The target is the CRISPR-associated endoribonuclease Cas2 from Actinomycetota: MMLMICYDITDDARREDVAALLSGYGPRVQLSVFECEVPGADGARELRAALRQRIDPLVDQVRIYPMTQATFSERYLLGARTVEERADYWIVR

The starting design is an 88-residue minibinder: MSKVEQAAELAKKYGLKEFLEEFKKLAGDEFPPPFVAQLWYFYKAIMENGKEAYEFGKENFAEEPNPEAREFGLEFADEAYKHYLEAQ

Backbone model:
């Protein structure tokens, strides 16, 4: 299961902890955006629980966007750059 | 038709960009754009993967901190799953 995970975390320690967690699941494609692969819904639940443990729900935000294979394939079609260089937009078909 | 039902029809019909535009006509700025985008992504995932994506969607929206967004998301996931079942 492919997940795009975006976060807005201002505390440096919490932000670094979240980034370290997510780096175990896939590449960082923007400063606060990861493309994560998990083994089905159970893997997604484990990752969500791990994220919940690392954030402050009063001030932090994490959003999970499940991607179909088609949606994931289309993310590179918008720009002259790779997702690593410029991932301000996502194309879906 | 409820706003939830109309939103699910929009997600069925449109890509993400057009869905965001049409949702704004339907519900204004009632919900923040990142949440509205999540509706679309979960709709497509539910239509592709069925029950597994639906259950994960329900769990996701159950944790939405805003009660109005939480209720909308939960109902939207139910509606998306109905669309999946009808298409089988």
């Amino acid at each position: 299961m492919m997940l795009m995970i975006c976060y807005d975390i201002t505390d440096d320690a919490r932000r670094e902890d979240v980034a370290a967690l997510l780096s175990g699941y896939g590449p960082r494609v923007q400063l606060s955006v990861f493309e994560c692969e998990v083994p089905g819904a159970d893997g997604a639940r484990e990752l969500r629980a791990a994220l919940r443990q690392r954030i402050d729900p009063l001030v932090d935000q994490v959003r999970i966007y499940p991607m179909t294979q088609a949606t994931f394939s289309e993310r590179y079609l918008l720009g002259a750059r790779t997702v690593e260089e410029r991932a301000d937009y996502w194309i879906v078909r | 038709m409820s706003k939830v039902e109309q939103a699910a029809e929009l997600a069925k019909k449109y890509g993400l960009k057009e869905f965001l535009e049409e949702f704004k006509k339907l519900a204004g700025d009632e919900f923040p754009p990142p949440f509205v985008a999540q509706l679309w992504y979960f709709y497509k995932a539910i239509m592709e993967n069925g029950k597994e994506a639906y259950e994960f969607g329900k769990e996701n929206f159950a944790e939405e901190p805003n009660p109005e967004a939480r209720e909308f998301g939960l109902e939207f996931a139910d509606e998306a799953y109905k669309h999946y079942l009808e298409a089988q």

The site on Cas2 includes a helix bearing Arg45, Arg48 and Arg52, a strand running through Arg63 to Pro66, and the loop and helix that follow. The binder meets it mainly with helices 3 and 4. All structures and effects described here are computed, and none is measured by experiment. Every mutation is in the binder, and each design is built on and compared with the current lead, the best design so far.

What does E59Y do? Glu59, on binder helix 4, forms salt bridges with target Arg45 and Arg48. The design is predicted to bind more weakly. It has no reliable pose, but a neutral tyrosine would give up both charge pairings.

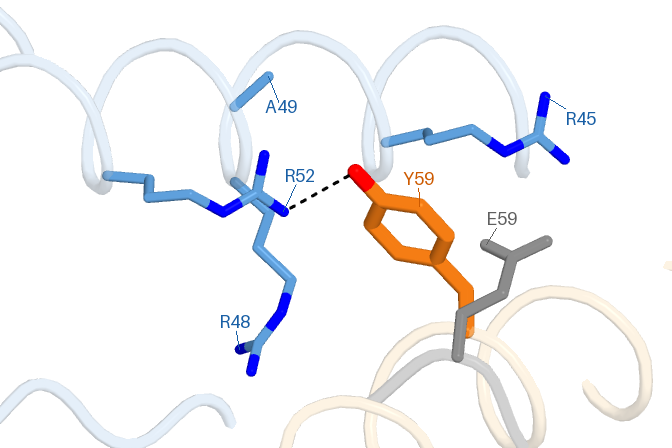
E59Y near target Arg45, Arg48 and Arg52, with the old side chain gray, the new one orange and target residues blue. Throughout, dashed lines are the polar contacts of just the one model drawn; the description keeps to bonds found in a majority of the models.

How does K44S fare? Binder Lys44, on helix 3, only grazes target Thr68. The result is a predicted loss. The binder's placement becomes uncertain, and so faint a contact does not explain why.

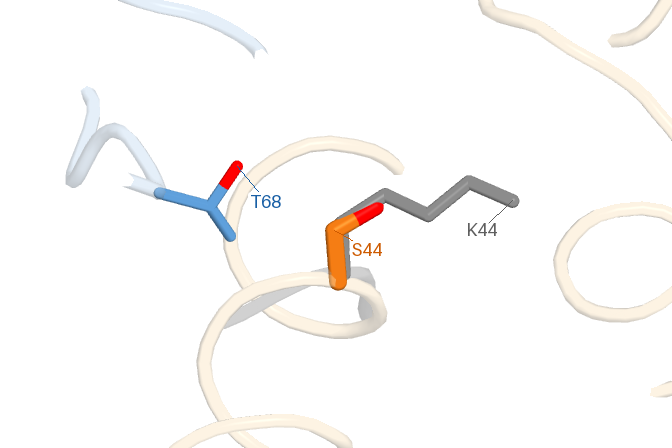
K44S beside target Thr68.

What happens with F42D, where binder Phe42 rests against target Pro66? This is predicted to destabilize the complex greatly. No dependable structure emerges, but replacing a ring with a carboxylate probably puts charge against a nonpolar surface.

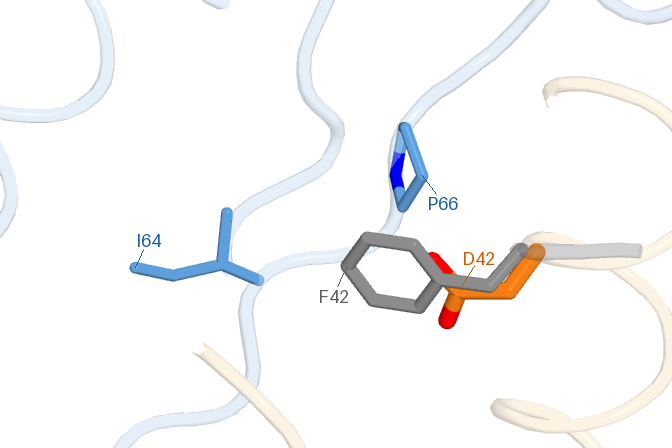
F42D with target Ile64 and Pro66.

What about E52I+E63W? Binder Glu52 lies against target Ala41 and hydrogen-bonds to its backbone, while binder Glu63 pairs with target Arg52. The design is predicted to bind far worse, and its pose is unresolved. Neither replacement can supply the carboxylate those interactions use, though the cost cannot be assigned to one mutation.

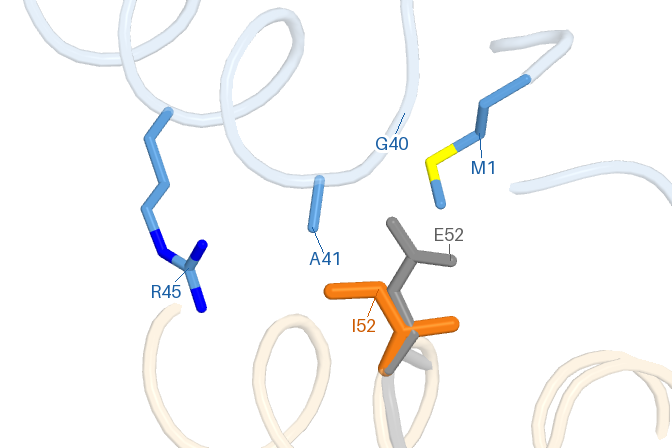
E52I, overlaid on the current lead's pose, near target Gly40, Ala41 and Arg45.

What follows from F56A? The ring of binder Phe56 touches target Ala44, Arg48 and Ile64, spanning helix and strand. There is a large predicted loss. The new contacts are uncertain, but a methyl group would likely leave that space unfilled.

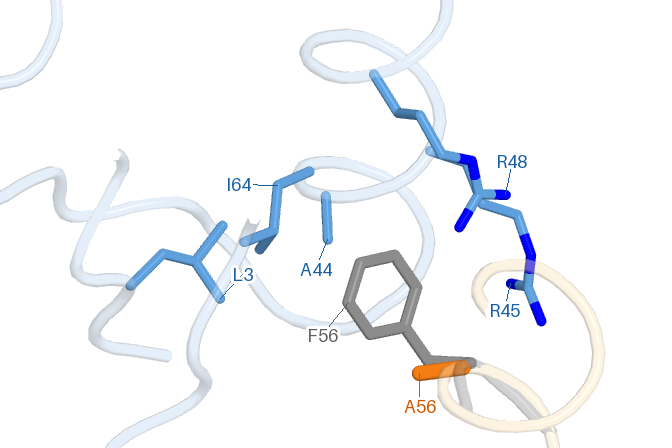
F56A, overlaid on the current lead's pose, among target Ala44, Arg48 and Ile64.

Does L16M matter? Leu16, on binder helix 2, makes marginal contact with target Trp90. The design is predicted to bind worse. It cannot be placed reliably, and the contacts offer no clear reason.

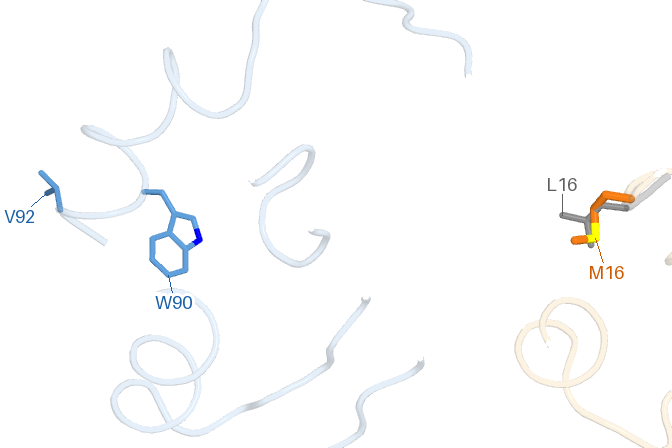
L16M near target Trp90 and Val92.

How does F56T compare, again replacing the binder ring that meets target Ala44, Arg48 and Ile64? It is predicted to bind much more weakly, with no trustworthy pose. Like alanine, threonine is probably too small to reach across this patch.

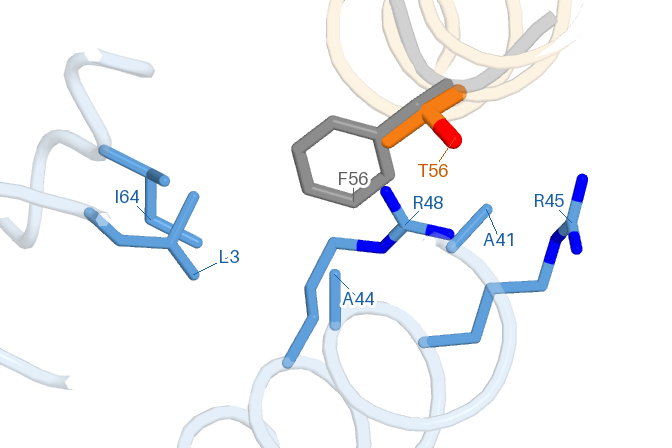
F56T, overlaid on the current lead's pose, with target Ala44, Arg48 and Ile64.

What does K17E bring? Binder Lys17, on helix 2, has no consistent contact with the target. The outcome is a predicted gain, and this design becomes the current lead. Glu17 finds no steady partner either, although binder Tyr41 now touches target Met4. The charge reversal may act indirectly, but the contacts do not establish how.

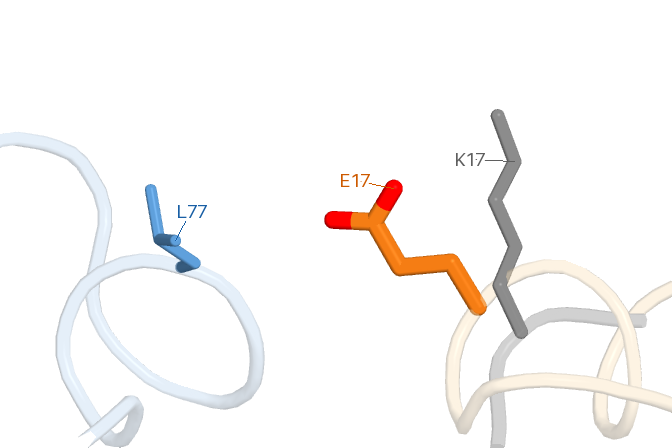
K17E with target Leu77.

What is the effect of P34Y? Binder Pro34, on helix 3, hydrogen-bonds through its backbone to target Tyr65. The mutation is predicted to destabilize the complex strongly. With the pose in doubt, one can only infer that a bulky ring fits poorly here.

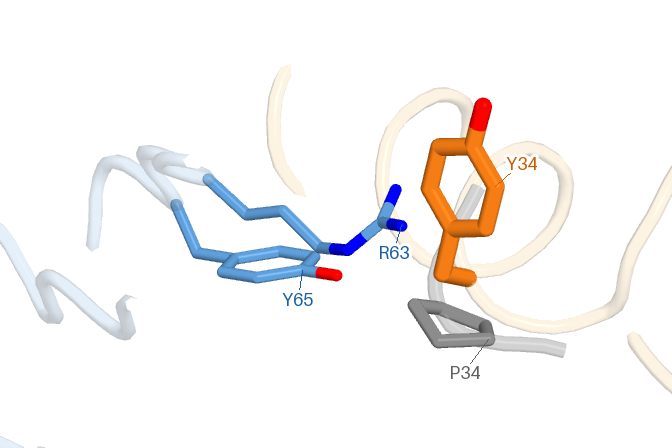
P34Y beside target Arg63 and Tyr65.

And F35E, where binder Phe35 just brushes target Arg63? A large predicted loss follows, without a settled pose. That light contact explains little, so the ring may instead support the binder's own fold.

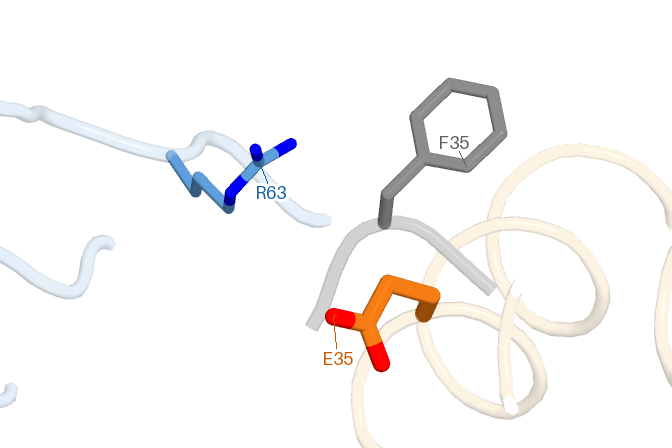
F35E, overlaid on the current lead's pose, near target Arg63.

What if F35D puts a shorter acid in place of that same binder ring near target Arg63? The design is predicted to bind far worse, and its placement is again unclear. Both acids lose despite the nearby arginine, suggesting that this position needs hydrophobic bulk.

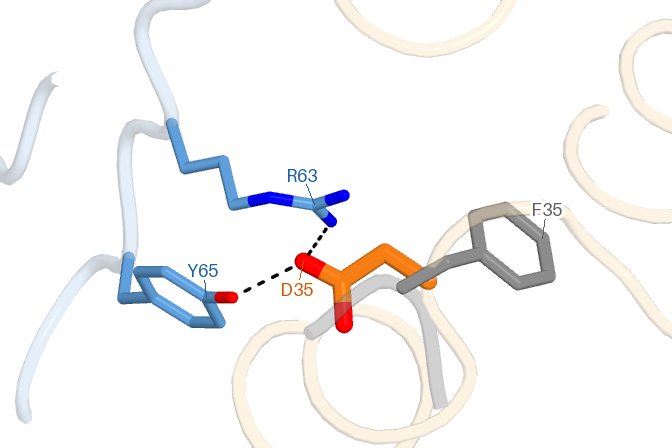
F35D with target Arg63 and Tyr65.

How does P34D fare, replacing the binder proline whose backbone bonds to target Tyr65? It is predicted to bind much more tightly and becomes the current lead. Asp34 keeps the backbone bond, lies against target Arg63 and forms a salt bridge with it. Binder Phe35 now presses on that arginine, while binder Gln38 stops doing so. Binder Lys44 and Phe56 also gain contact with target Thr71 and Arg45, respectively. A well-placed negative charge is the likely cause, which suggests that the P34Y loss comes from adding tyrosine more than from removing proline.

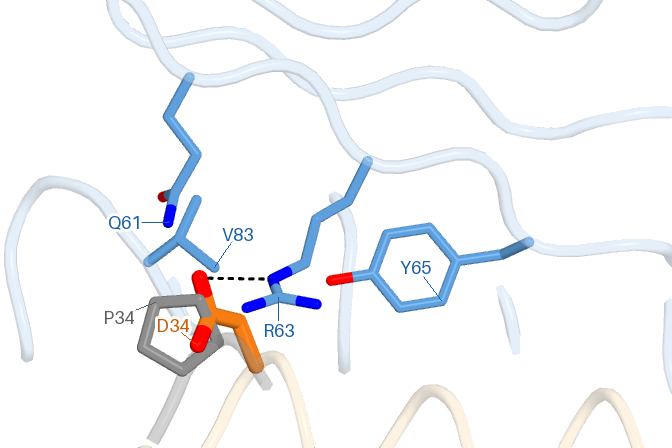
P34D among target Gln61, Arg63 and Tyr65.

What comes of E17D+F56W? Binder Glu17 has no regular target partner, whereas binder Phe56 sits against target Ala44, Arg45, Arg48 and Ile64. The pair gives a large predicted loss. Asp17 remains without steady contact, Trp56 keeps those neighbors except Arg45, and binder Lys44 loses its packing with target Thr71. Tryptophan may be too large to seat well, but its effect is not isolated.

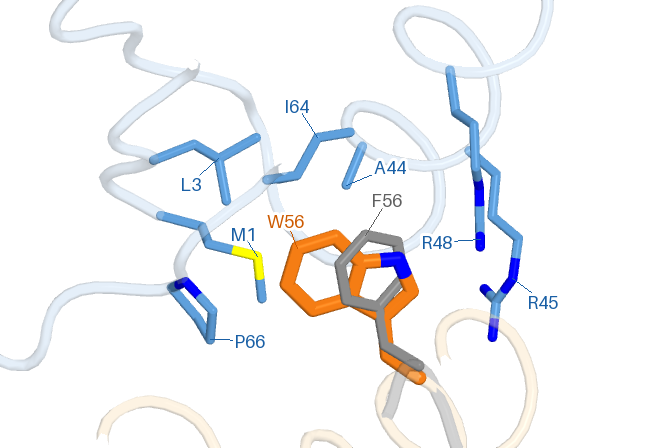
F56W among target Ala44, Arg45, Arg48 and Ile64.

What about L16K+E55D? Binder Leu16 skims target Glu74 and Leu78, and binder Glu55 skims target Arg45. Predicted binding is essentially unchanged, so the current lead stays. Lys16 and Asp55 only graze target Glu74 and Arg45, respectively, probably too loosely for the opposite charges to help.

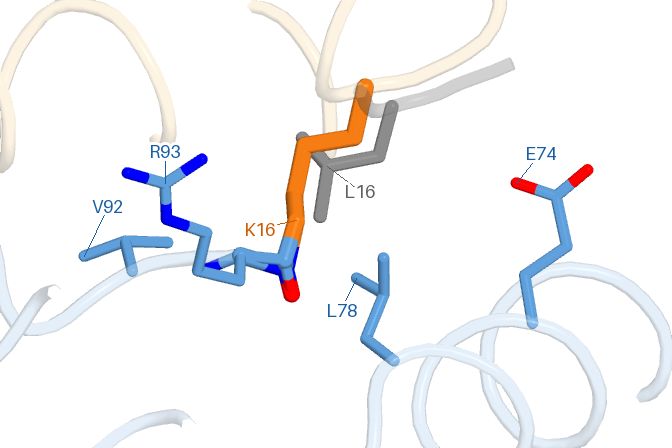
L16K near target Glu74 and Leu78.

What does E17K+Y41F do? Binder Glu17, which lacks a steady contact, returns to lysine, and binder Tyr41, lying against target Met4, Tyr65, Pro66, Met67 and Thr71, loses its hydroxyl. The pair is predicted to stabilize the complex and is carried forward as the current lead. Phe41 trades target Met4 and Pro66 for Glu74 and Leu78. Binder Lys17 lightly touches target Leu77, and binder Leu16 now nestles against that leucine. The less polar ring may settle better toward this target helix, though neither mutation is tested alone in this background.

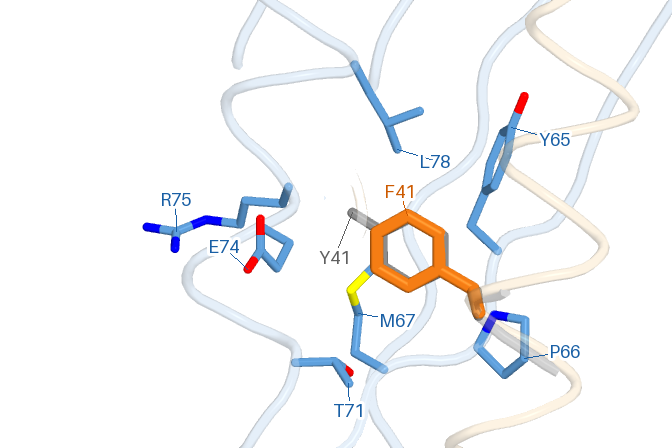
Y41F with target Tyr65, Met67, Thr71, Glu74 and Leu78.

How does N49Y fare, given that binder Asn49 scarcely reaches target Thr68? The design is predicted to bind worse. Tyr49 only brushes target Met67 and Thr68, while binder Phe41 gains contact with target Pro66 and binder Glu55 forms a salt bridge with target Arg45. These added contacts leave the loss unexplained.

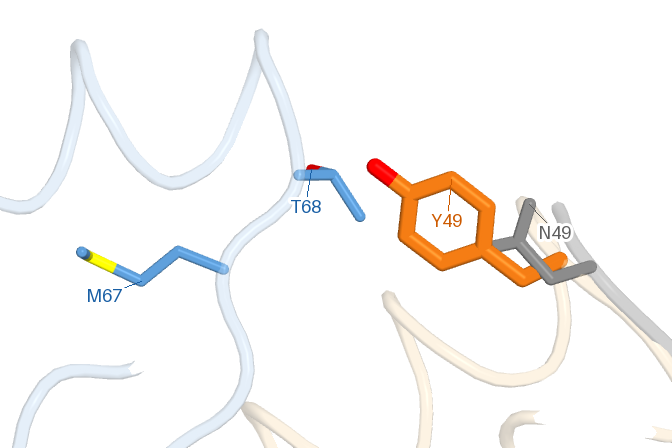
N49Y beside target Met67 and Thr68.

The best design overall carries P34D+Y41F, with position 17 back at its original lysine, and is predicted to bind far better than the start: MSKVEQAAELAKKYGLKEFLEEFKKLAGDEFPPDFVAQLWFFYKAIMENGKEAYEFGKENFAEEPNPEAREFGLEFADEAYKHYLEAQ

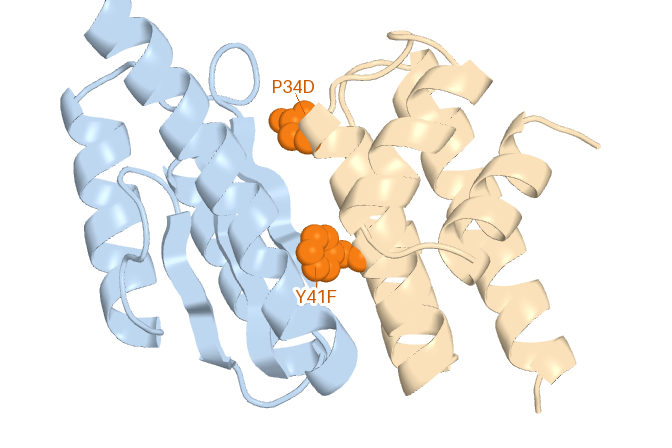
The final complex, with Cas2 pale blue, the binder pale orange and the P34D and Y41F side chains as orange spheres.

Against this target, the predictions favor acidic side chains that meet its arginines, arranged around a hydrophobic center. Binder Asp34 and Glu64 pair with target Arg63, binder Glu59 with target Arg45 and Arg48, and binder Glu63 with target Arg52. In the center, they favor phenylalanine at binder position 41 (against target Tyr65, Met67 and Leu78), 42 (against target Pro66) and 56 (between target Ala44, Arg48 and Ile64). Binder Gln38, never mutated, adds modelled hydrogen bonds to target Arg63 and the Ile64 backbone, and binder Glu52 bonds to the backbone of target Ala41.

The predictions disfavor acids in place of binder Phe35 or Phe42, small residues at 56, and tyrosine at 34, 49 or 59. They also argue against L16M, K44S, E52I+E63W and E17D+F56W. Negative charge appears to help where it can form a salt bridge without displacing an aromatic ring.